Nanobody design against an archaeal plasmid stabilization protein

A glutamate on a helix marks the spot where the CDR2 and CDR3 loops of the starting nanobody meet on their target, a plasmid stabilization protein from a Candidatus Diapherotrites archaeon. All structures and binding effects described here are computed, and none has been measured.

Target sequence: MVYEIEYSSRARRELKKLDKSIAMQVLKGVEKIAEKPFLAKPLSNVFKNKRSEHTGKYRVVFSIKGNTIIIAKIEHRKKAYRKP

Starting nanobody: QVQLVESGGGSVQAGGSLRLSCAASGYTDSIYSVGWFRQAPGKEREGVAALRTVSGRTYYADSVKGRFTVSLDNAKNTVYLQMNSLKPEDTALYYCAASDLLSLSLARLEKAAYWGQGTQVTVSA

Structure prediction before any mutation:
Amino acid sequence: MVYEIEYSSRARRELKKLDKSIAMQVLKGVEKIAEKPFLAKPLSNVFKNKRSEHTGKYRVVFSIKGNTIIIAKIEHRKKAYRKP
Amino acid sequence: QVQLVESGGGSVQAGGSLRLSCAASGYTDSIYSVGWFRQAPGKEREGVAALRTVSGRTYYADSVKGRFTVSLDNAKNTVYLQMNSLKPEDTALYYCAASDLLSLSLARLEKAAYWGQGTQVTVSA
């Protein structure tokens, strides 16, 4: 099954602000999500219909509606405790 | 602004091959999907194939699956449609369309913001 991809207004704005190389890295993550979206972790116990996937220093938060993945937001991960 | 120019159309006999090109210029950095569409006289335009530019993933309409191949040359900002085993039913004006969304849905791509002018393909029996 090949999932269709849609972007929220927030996600479109966030993607547009990224440098080209970072945007490409994020979009490779979106492609990975579209191939196997259920491999991504649920965002929380409260928002069980939202999932996230890491793409470099960024997190892609999305939901699944039928055959469509809705990219909700793209946000920078805090990196102070990811690497020494 | 993105501009799309199709080329490579022509006349061939049934069983022949053609390769169409869709060259993109302008603000091409945000083109994330490209689709091929065709319209025969008196018929509604129909989607043929789609490609997501980041992954290279493709989709084909059932009527062309196994005969047509879409591909991308990033260095030239050009998408190709290789058409093999052509049939008279493939006769149409062929268009490419580009979108700033990752999509393989021909229906969504038909709403794309950027369209080429088309190139004619004629297949004789």

Residues are numbered sequentially along each chain, without an antibody numbering scheme. The glutamate is the target's E31, on a helix that also presents M24, L27, K28 and V30. Nearby lie a strand carrying E4, I5, E6 and Y7, and two basic residues, R12 and K20. The nanobody's CDR1 reaches K20 and L27, CDR2 lies against the helix, and CDR3 spans helix and strand. Mutations are always in the nanobody, and each round is compared with the incumbent, the best design up to that point.

Round 1. R57->T + R108->V replaces two arginines. R57 in CDR2 only grazes the target's V2, E31 and E35, while R108 in CDR3 rests against E4 and forms a salt bridge with E6. The variant is expected to be a weaker binder, and the starting design stays. No reliable bound arrangement emerges. Removing positive charge beside so many glutamates is a plausible cause, though the two losses cannot be separated.

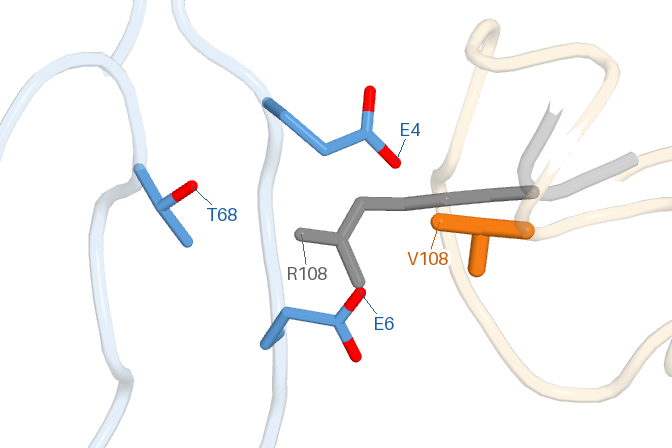
R108->V beside the target's E4, E6 and T68, with the old side chain in gray, the new one in orange and target residues in blue. These views use one predicted model apiece and draw its polar contacts as dashes; some don't hold up in repeat predictions, and the text doesn't count them.

Round 2. D100->R reverses the charge of a CDR3 residue that forms a salt bridge with the target's R12. A weaker binder is expected, so the mutation is dropped. The model cannot place this variant with confidence. Setting one arginine opposite another probably turns attraction into repulsion.

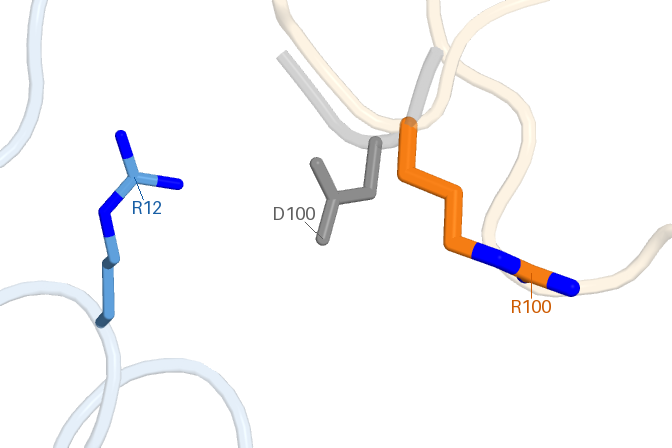
D100->R shown with the target's R12.

Round 3. S30->Y + S103->N changes a CDR1 serine with no lasting target contact and a CDR3 serine that hydrogen bonds to the target's E4. This design is expected to be a much stronger binder and becomes the incumbent. Y30 lies against the target's K20, while N103 has no consistent partner. The nanobody's L102 gains a backbone hydrogen bond to Y7 on the strand, and its L104 now meets I5. In CDR2, R52 loses its hydrogen bond to the target's Y3 backbone, and both R52 and S55 stop packing against E31. An aromatic ring suits the long aliphatic stem of a lysine, and CDR3 seems better seated, but neither mutation can take the credit alone.

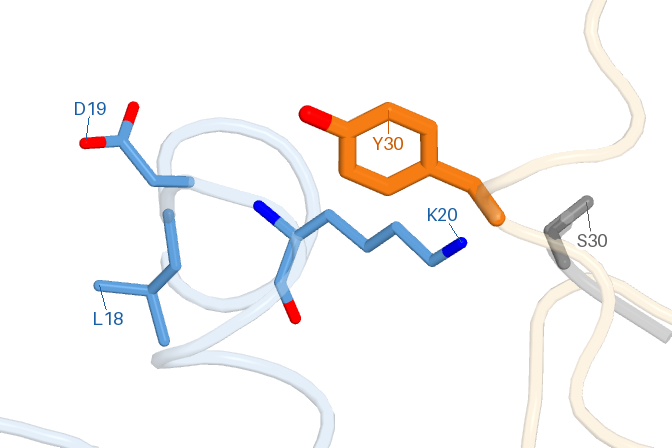
S30->Y next to the target's L18, D19 and K20.

Round 4. V54->I + S105->N enlarges two small residues. V54 in CDR2 sits against the target's M24 and L27, and S105 in CDR3 hydrogen bonds to E4. The pair is expected to make a much weaker binder and is discarded. I54 touches K28 instead of the two hydrophobic residues, and N105 stays against E4 without the hydrogen bond. Either spot may have too little room for a larger side chain.

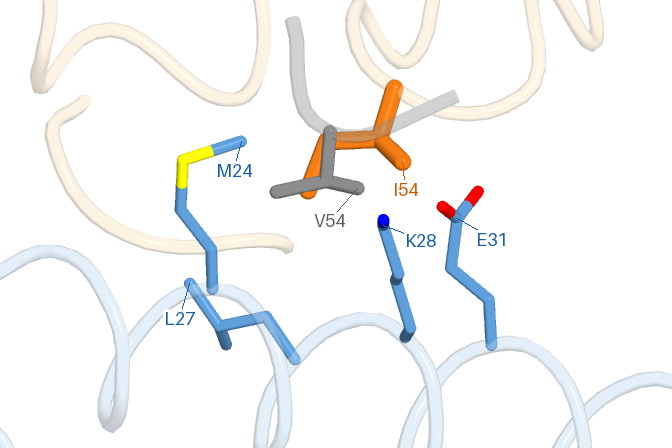
V54->I with the target's M24, L27, K28 and E31.

Round 5. Y30->S + Y32->N replaces both CDR1 tyrosines, the first in contact with the target's K20 and the second with M24 and L27. The expectation is a far weaker binder, and the incumbent keeps both rings. The bound position becomes uncertain. Small polar residues presumably cannot cover the same nonpolar surface, but because Y32 changes too, this is no clean test of Y30.

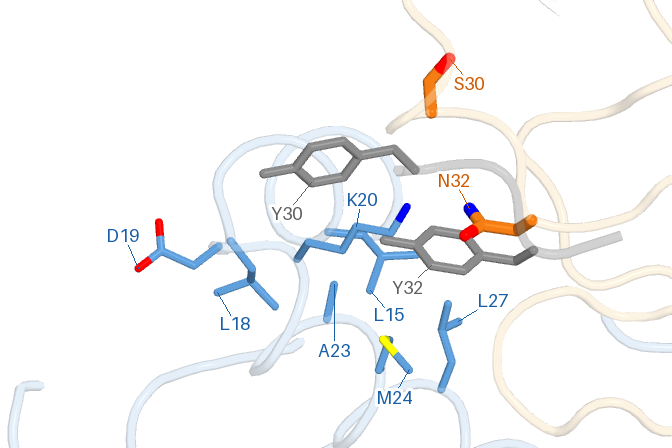
Y30->S + Y32->N near target residues including K20, M24 and L27.

Round 6. N103->L puts a nonpolar side chain of similar size at a CDR3 position that has no regular contact with the target. The result is expected to be a stronger binder, and L103 is carried forward. The leucine only brushes the target's I5 and Y7, so direct contact explains little. A nonpolar residue may be easier than an amide to shelter from water beside those two, or it may help shape the loop.

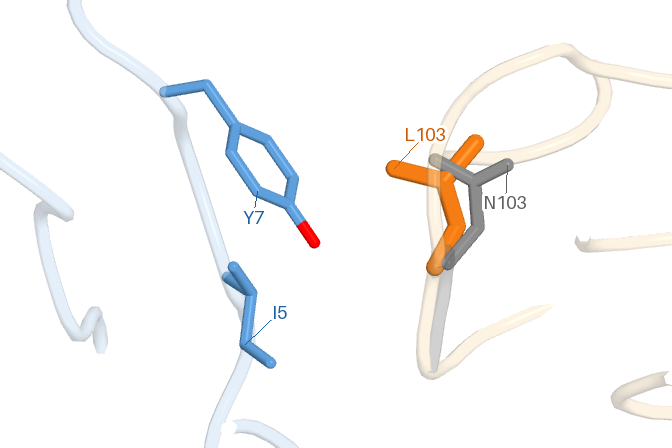
N103->L beside the target's I5 and Y7.

Round 7. S33->T + L102->M makes two conservative changes. S33 in CDR1 has no persistent target contact. L102 in CDR3 nestles against the target's L27, V30 and E31, and its backbone hydrogen bonds to Y7. Again a stronger binder is expected, and both mutations enter the incumbent. T33 still has no partner, and M102 keeps the leucine's contacts. Elsewhere, the nanobody's R52 regains its packing against E31, and Y30, whose contact with K20 varies between models, rests on it again. Flexible methionine may fit the helix surface better, or threonine may steady CDR1; the contacts do not decide between them.

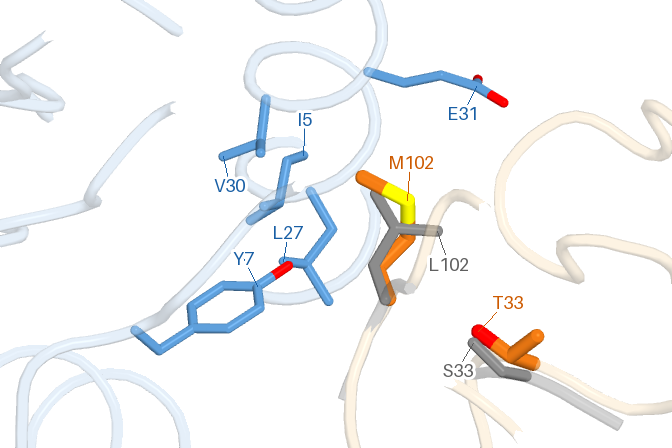
S33->T + L102->M with the target's I5, Y7, L27, V30 and E31.

Round 8. Y32->L + M102->F alters two residues that share the target's L27. Y32 also touches M24, while M102 touches V30 and E31 and bonds to Y7 through its backbone. This variant is expected to be a much weaker binder and is set aside. It finds no convincing position on the target. Both replacements are hydrophobic, so shape may be the issue: leucine lacks tyrosine's flat ring, and phenylalanine is bulkier and stiffer than methionine.

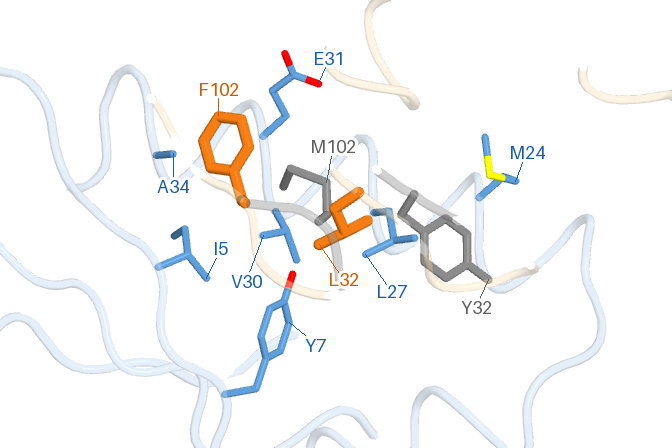
Y32->L + M102->F among target residues including Y7, M24, L27, V30 and E31.

Round 9. S55->D + L101->D introduces two negative charges. S55 in CDR2 hydrogen bonds to the target's E31, and L101 in CDR3 leans on Y7 and R12. A far weaker binder is the expected result, leaving the incumbent unchanged. The complex is too uncertain to read contacts from. D55 would face another carboxylate, and D101 would give up nonpolar contact with Y7, which any attraction to R12 may not repay.

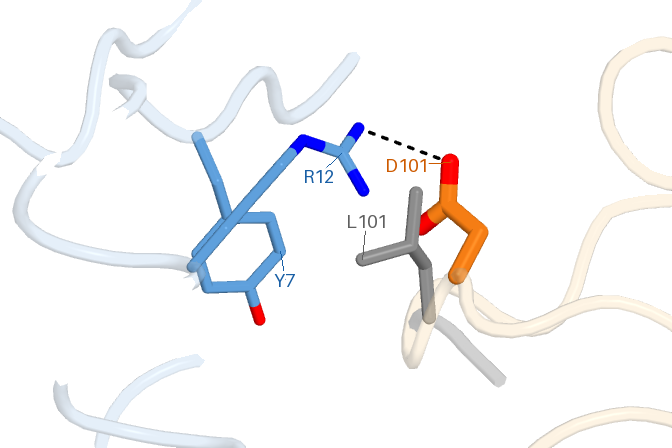
L101->D with the target's Y7 and R12.

Round 10. D29->W + S55->H puts rings in place of two small polar residues. D29 in CDR1 lies against the target's K20 and forms a salt bridge with it, and S55 is hydrogen bonded to E31. Together they are expected to give a much weaker binder, and neither is kept. No dependable binding geometry is found. Tryptophan cannot supply the charge pairing, and histidine may be too large for the serine's place, so either could be responsible.

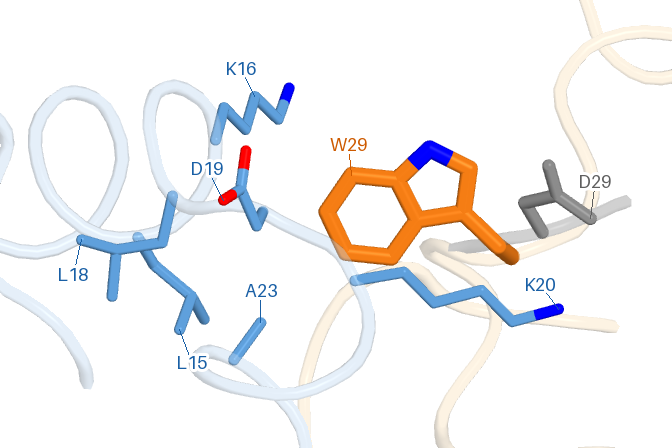
D29->W near target residues including L18, D19, K20 and A23.

Round 11. R108->H changes only the CDR3 arginine that lies across the target's E4 and E6 and forms a salt bridge with E6. The histidine variant is expected to be a weaker binder, so R108 stays. H108 touches and hydrogen bonds to E4 but no longer reaches E6. This isolated change suggests that the acidic strand rewards arginine's length and positive charge, both of which the shorter, mostly neutral histidine lacks.

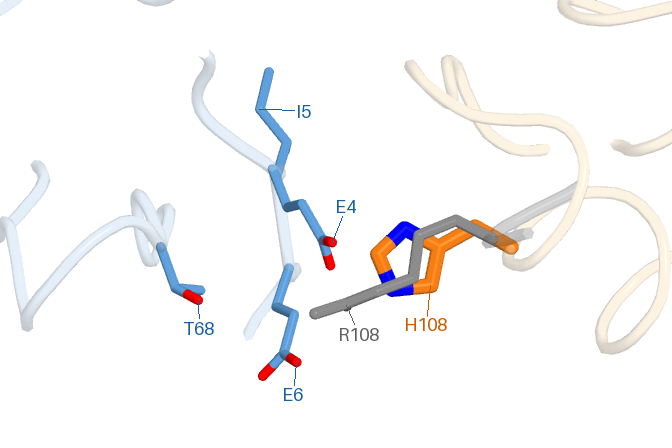
R108->H with the target's E4, I5, E6 and T68.

Round 12. R57->N + L104->M changes R57, which in the incumbent forms a salt bridge with the target's E35, and L104, which rests on E4 and I5. The design is expected to be neither a stronger nor a weaker binder, and the incumbent stands. N57 hydrogen bonds to E31, and M104 spreads over V2, I5, E31 and A34. The nanobody's Y30 loses a hydrogen bond that it makes in the incumbent to the target's L18 backbone. Gains and losses may cancel, but the E35 salt bridge appears replaceable.

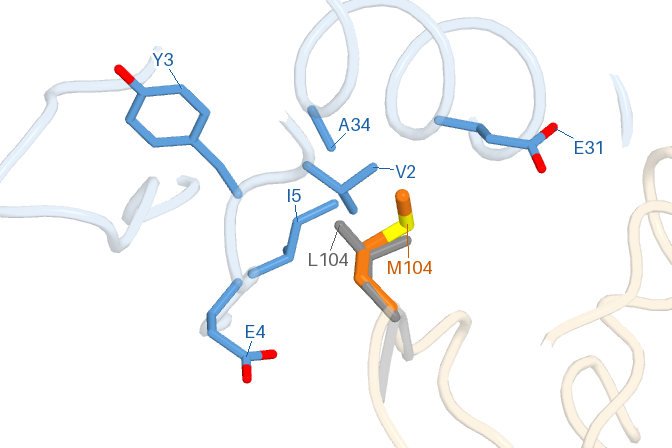
L104->M with target residues including V2, E4, I5, E31 and A34.

Round 13. L104->I swaps the leucine against the target's E4 and I5 for its isomer. Binding is expected to be about as strong as before, and the leucine is retained. I104 keeps I5 and trades E4 for A34, while the nanobody's D29 stops packing against K20. Leucine, methionine and isoleucine all reach I5, which suggests that nonpolar character matters more here than exact shape.

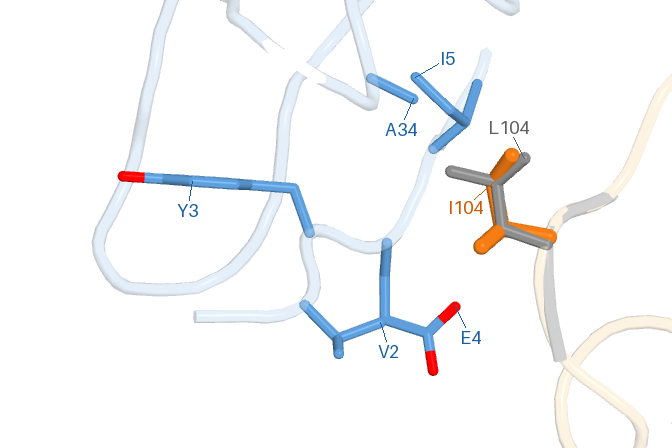
L104->I with the target's V2, Y3, E4, I5 and A34.

Round 14. L103->V shortens the side chain that lightly touches the target's I5 and Y7. No real change in binding strength is expected, and L103 remains. V103 makes no sustained contact. The advantage of leucine over asparagine therefore seems to owe more to being nonpolar, or to an effect on the loop, than to touching the target.

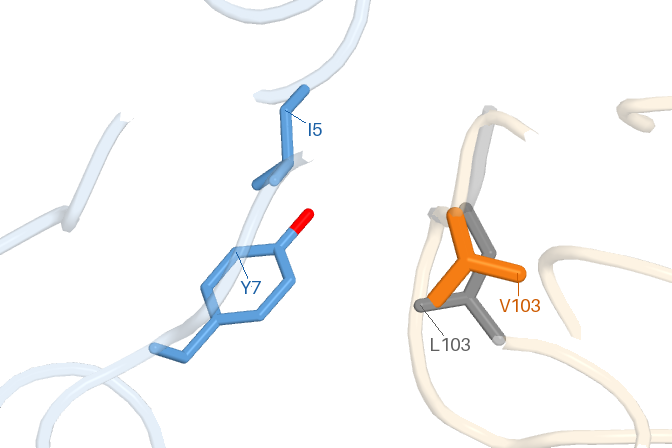
L103->V beside the target's I5 and Y7.

Round 15. R52->Q + L104->D replaces the CDR2 arginine that lies against the target's E31 and forms a salt bridge with it, along with the leucine on E4 and I5. What results is expected to be a much weaker binder, and it is not taken forward. The model yields no trustworthy complex. Glutamine forfeits the charge pair, and aspartate brings negative charge to a partly nonpolar spot flanked by glutamates. Both look unfavorable, but their shares are unknown.

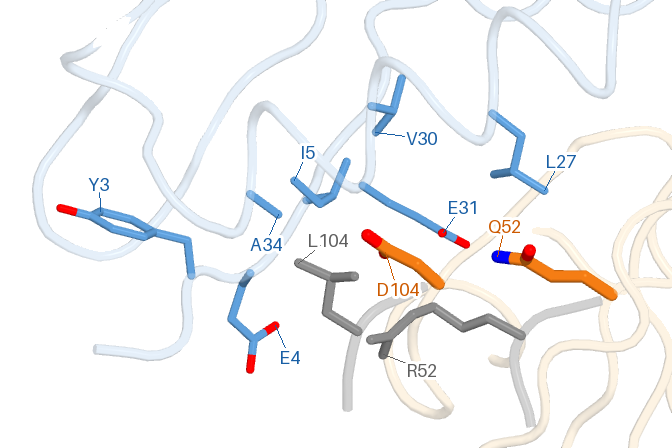
R52->Q + L104->D with target residues including E4, I5, L27, E31 and A34.

Round 16. V54->L + R108->Y changes the valine now touching the target's M24, L27 and K28, and the arginine that covers E4 and pairs with E6. A much weaker binder is expected, and the incumbent holds. L54 keeps M24 and L27 but loses K28. Y108 touches both glutamates, with a hydrogen bond to E6 replacing the salt bridge. Other nanobody contacts go too: Y30 with the L18 backbone, Y32 with M24, and the packing of R52 against E31. The larger leucine may displace neighboring loops, and the lost charge probably adds to the cost, as in round 11.

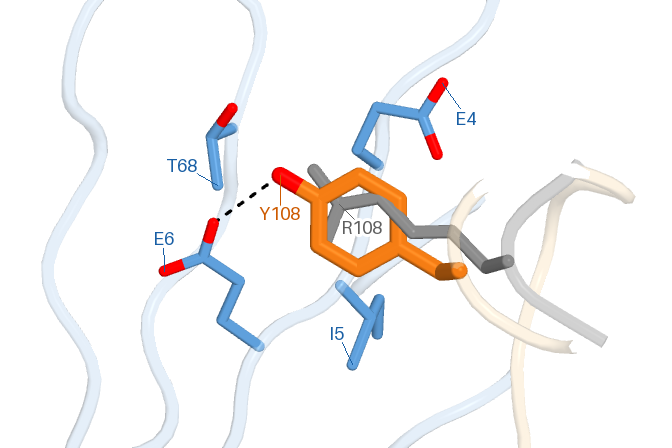
R108->Y with the target's E4, I5, E6 and T68.

The best design overall is the one from round 7, carrying S30->Y + S33->T + L102->M + S103->L relative to the start. It is expected to be a much stronger binder than the starting nanobody, although its modelled interface is only moderately certain.

Final nanobody: QVQLVESGGGSVQAGGSLRLSCAASGYTDYIYTVGWFRQAPGKEREGVAALRTVSGRTYYADSVKGRFTVSLDNAKNTVYLQMNSLKPEDTALYYCAASDLMLLSLARLEKAAYWGQGTQVTVSA

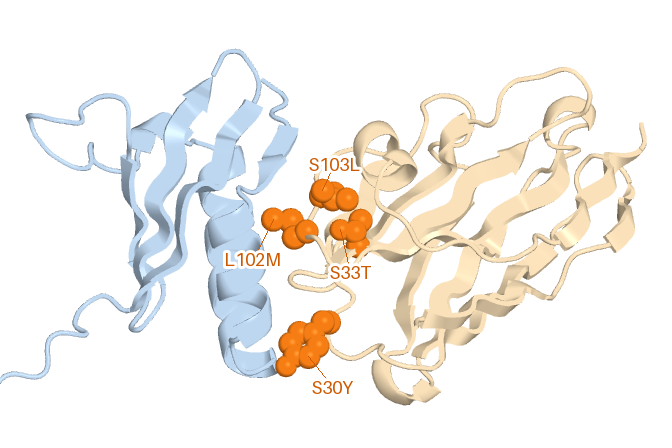
The final complex, with the target in pale blue, the nanobody in pale orange and the side chains that differ from the start as orange spheres.

The predictions favor a closely fitted nonpolar center on the target's M24, L27 and V30, supplied by the nanobody's aromatic Y32, small V54 and flexible M102. Along the target's strand, they favor L101 against Y7 and R12, the backbone hydrogen bond from position 102 to Y7, and an aliphatic residue at 104 against I5. Leucine or valine serves at 103.

Around that center, the favored designs match the target's charges: R108 with E6, R52 with E31 and D29 with K20, where Y30 adds a ring. The small hydroxyl side chains of S55 and S105 hydrogen bond to E31 and E4, while the pairing of R57 with E35 looks optional.

The predictions argue most directly against losing the arginine at 108 or placing one at 100, near the target's R12. With less certainty, since the evidence comes from paired mutations, they also disfavor stripping the CDR1 rings, adding bulk at 54, 55 or 105, putting a rigid ring at 102, and introducing aspartate at 55, 101 or 104.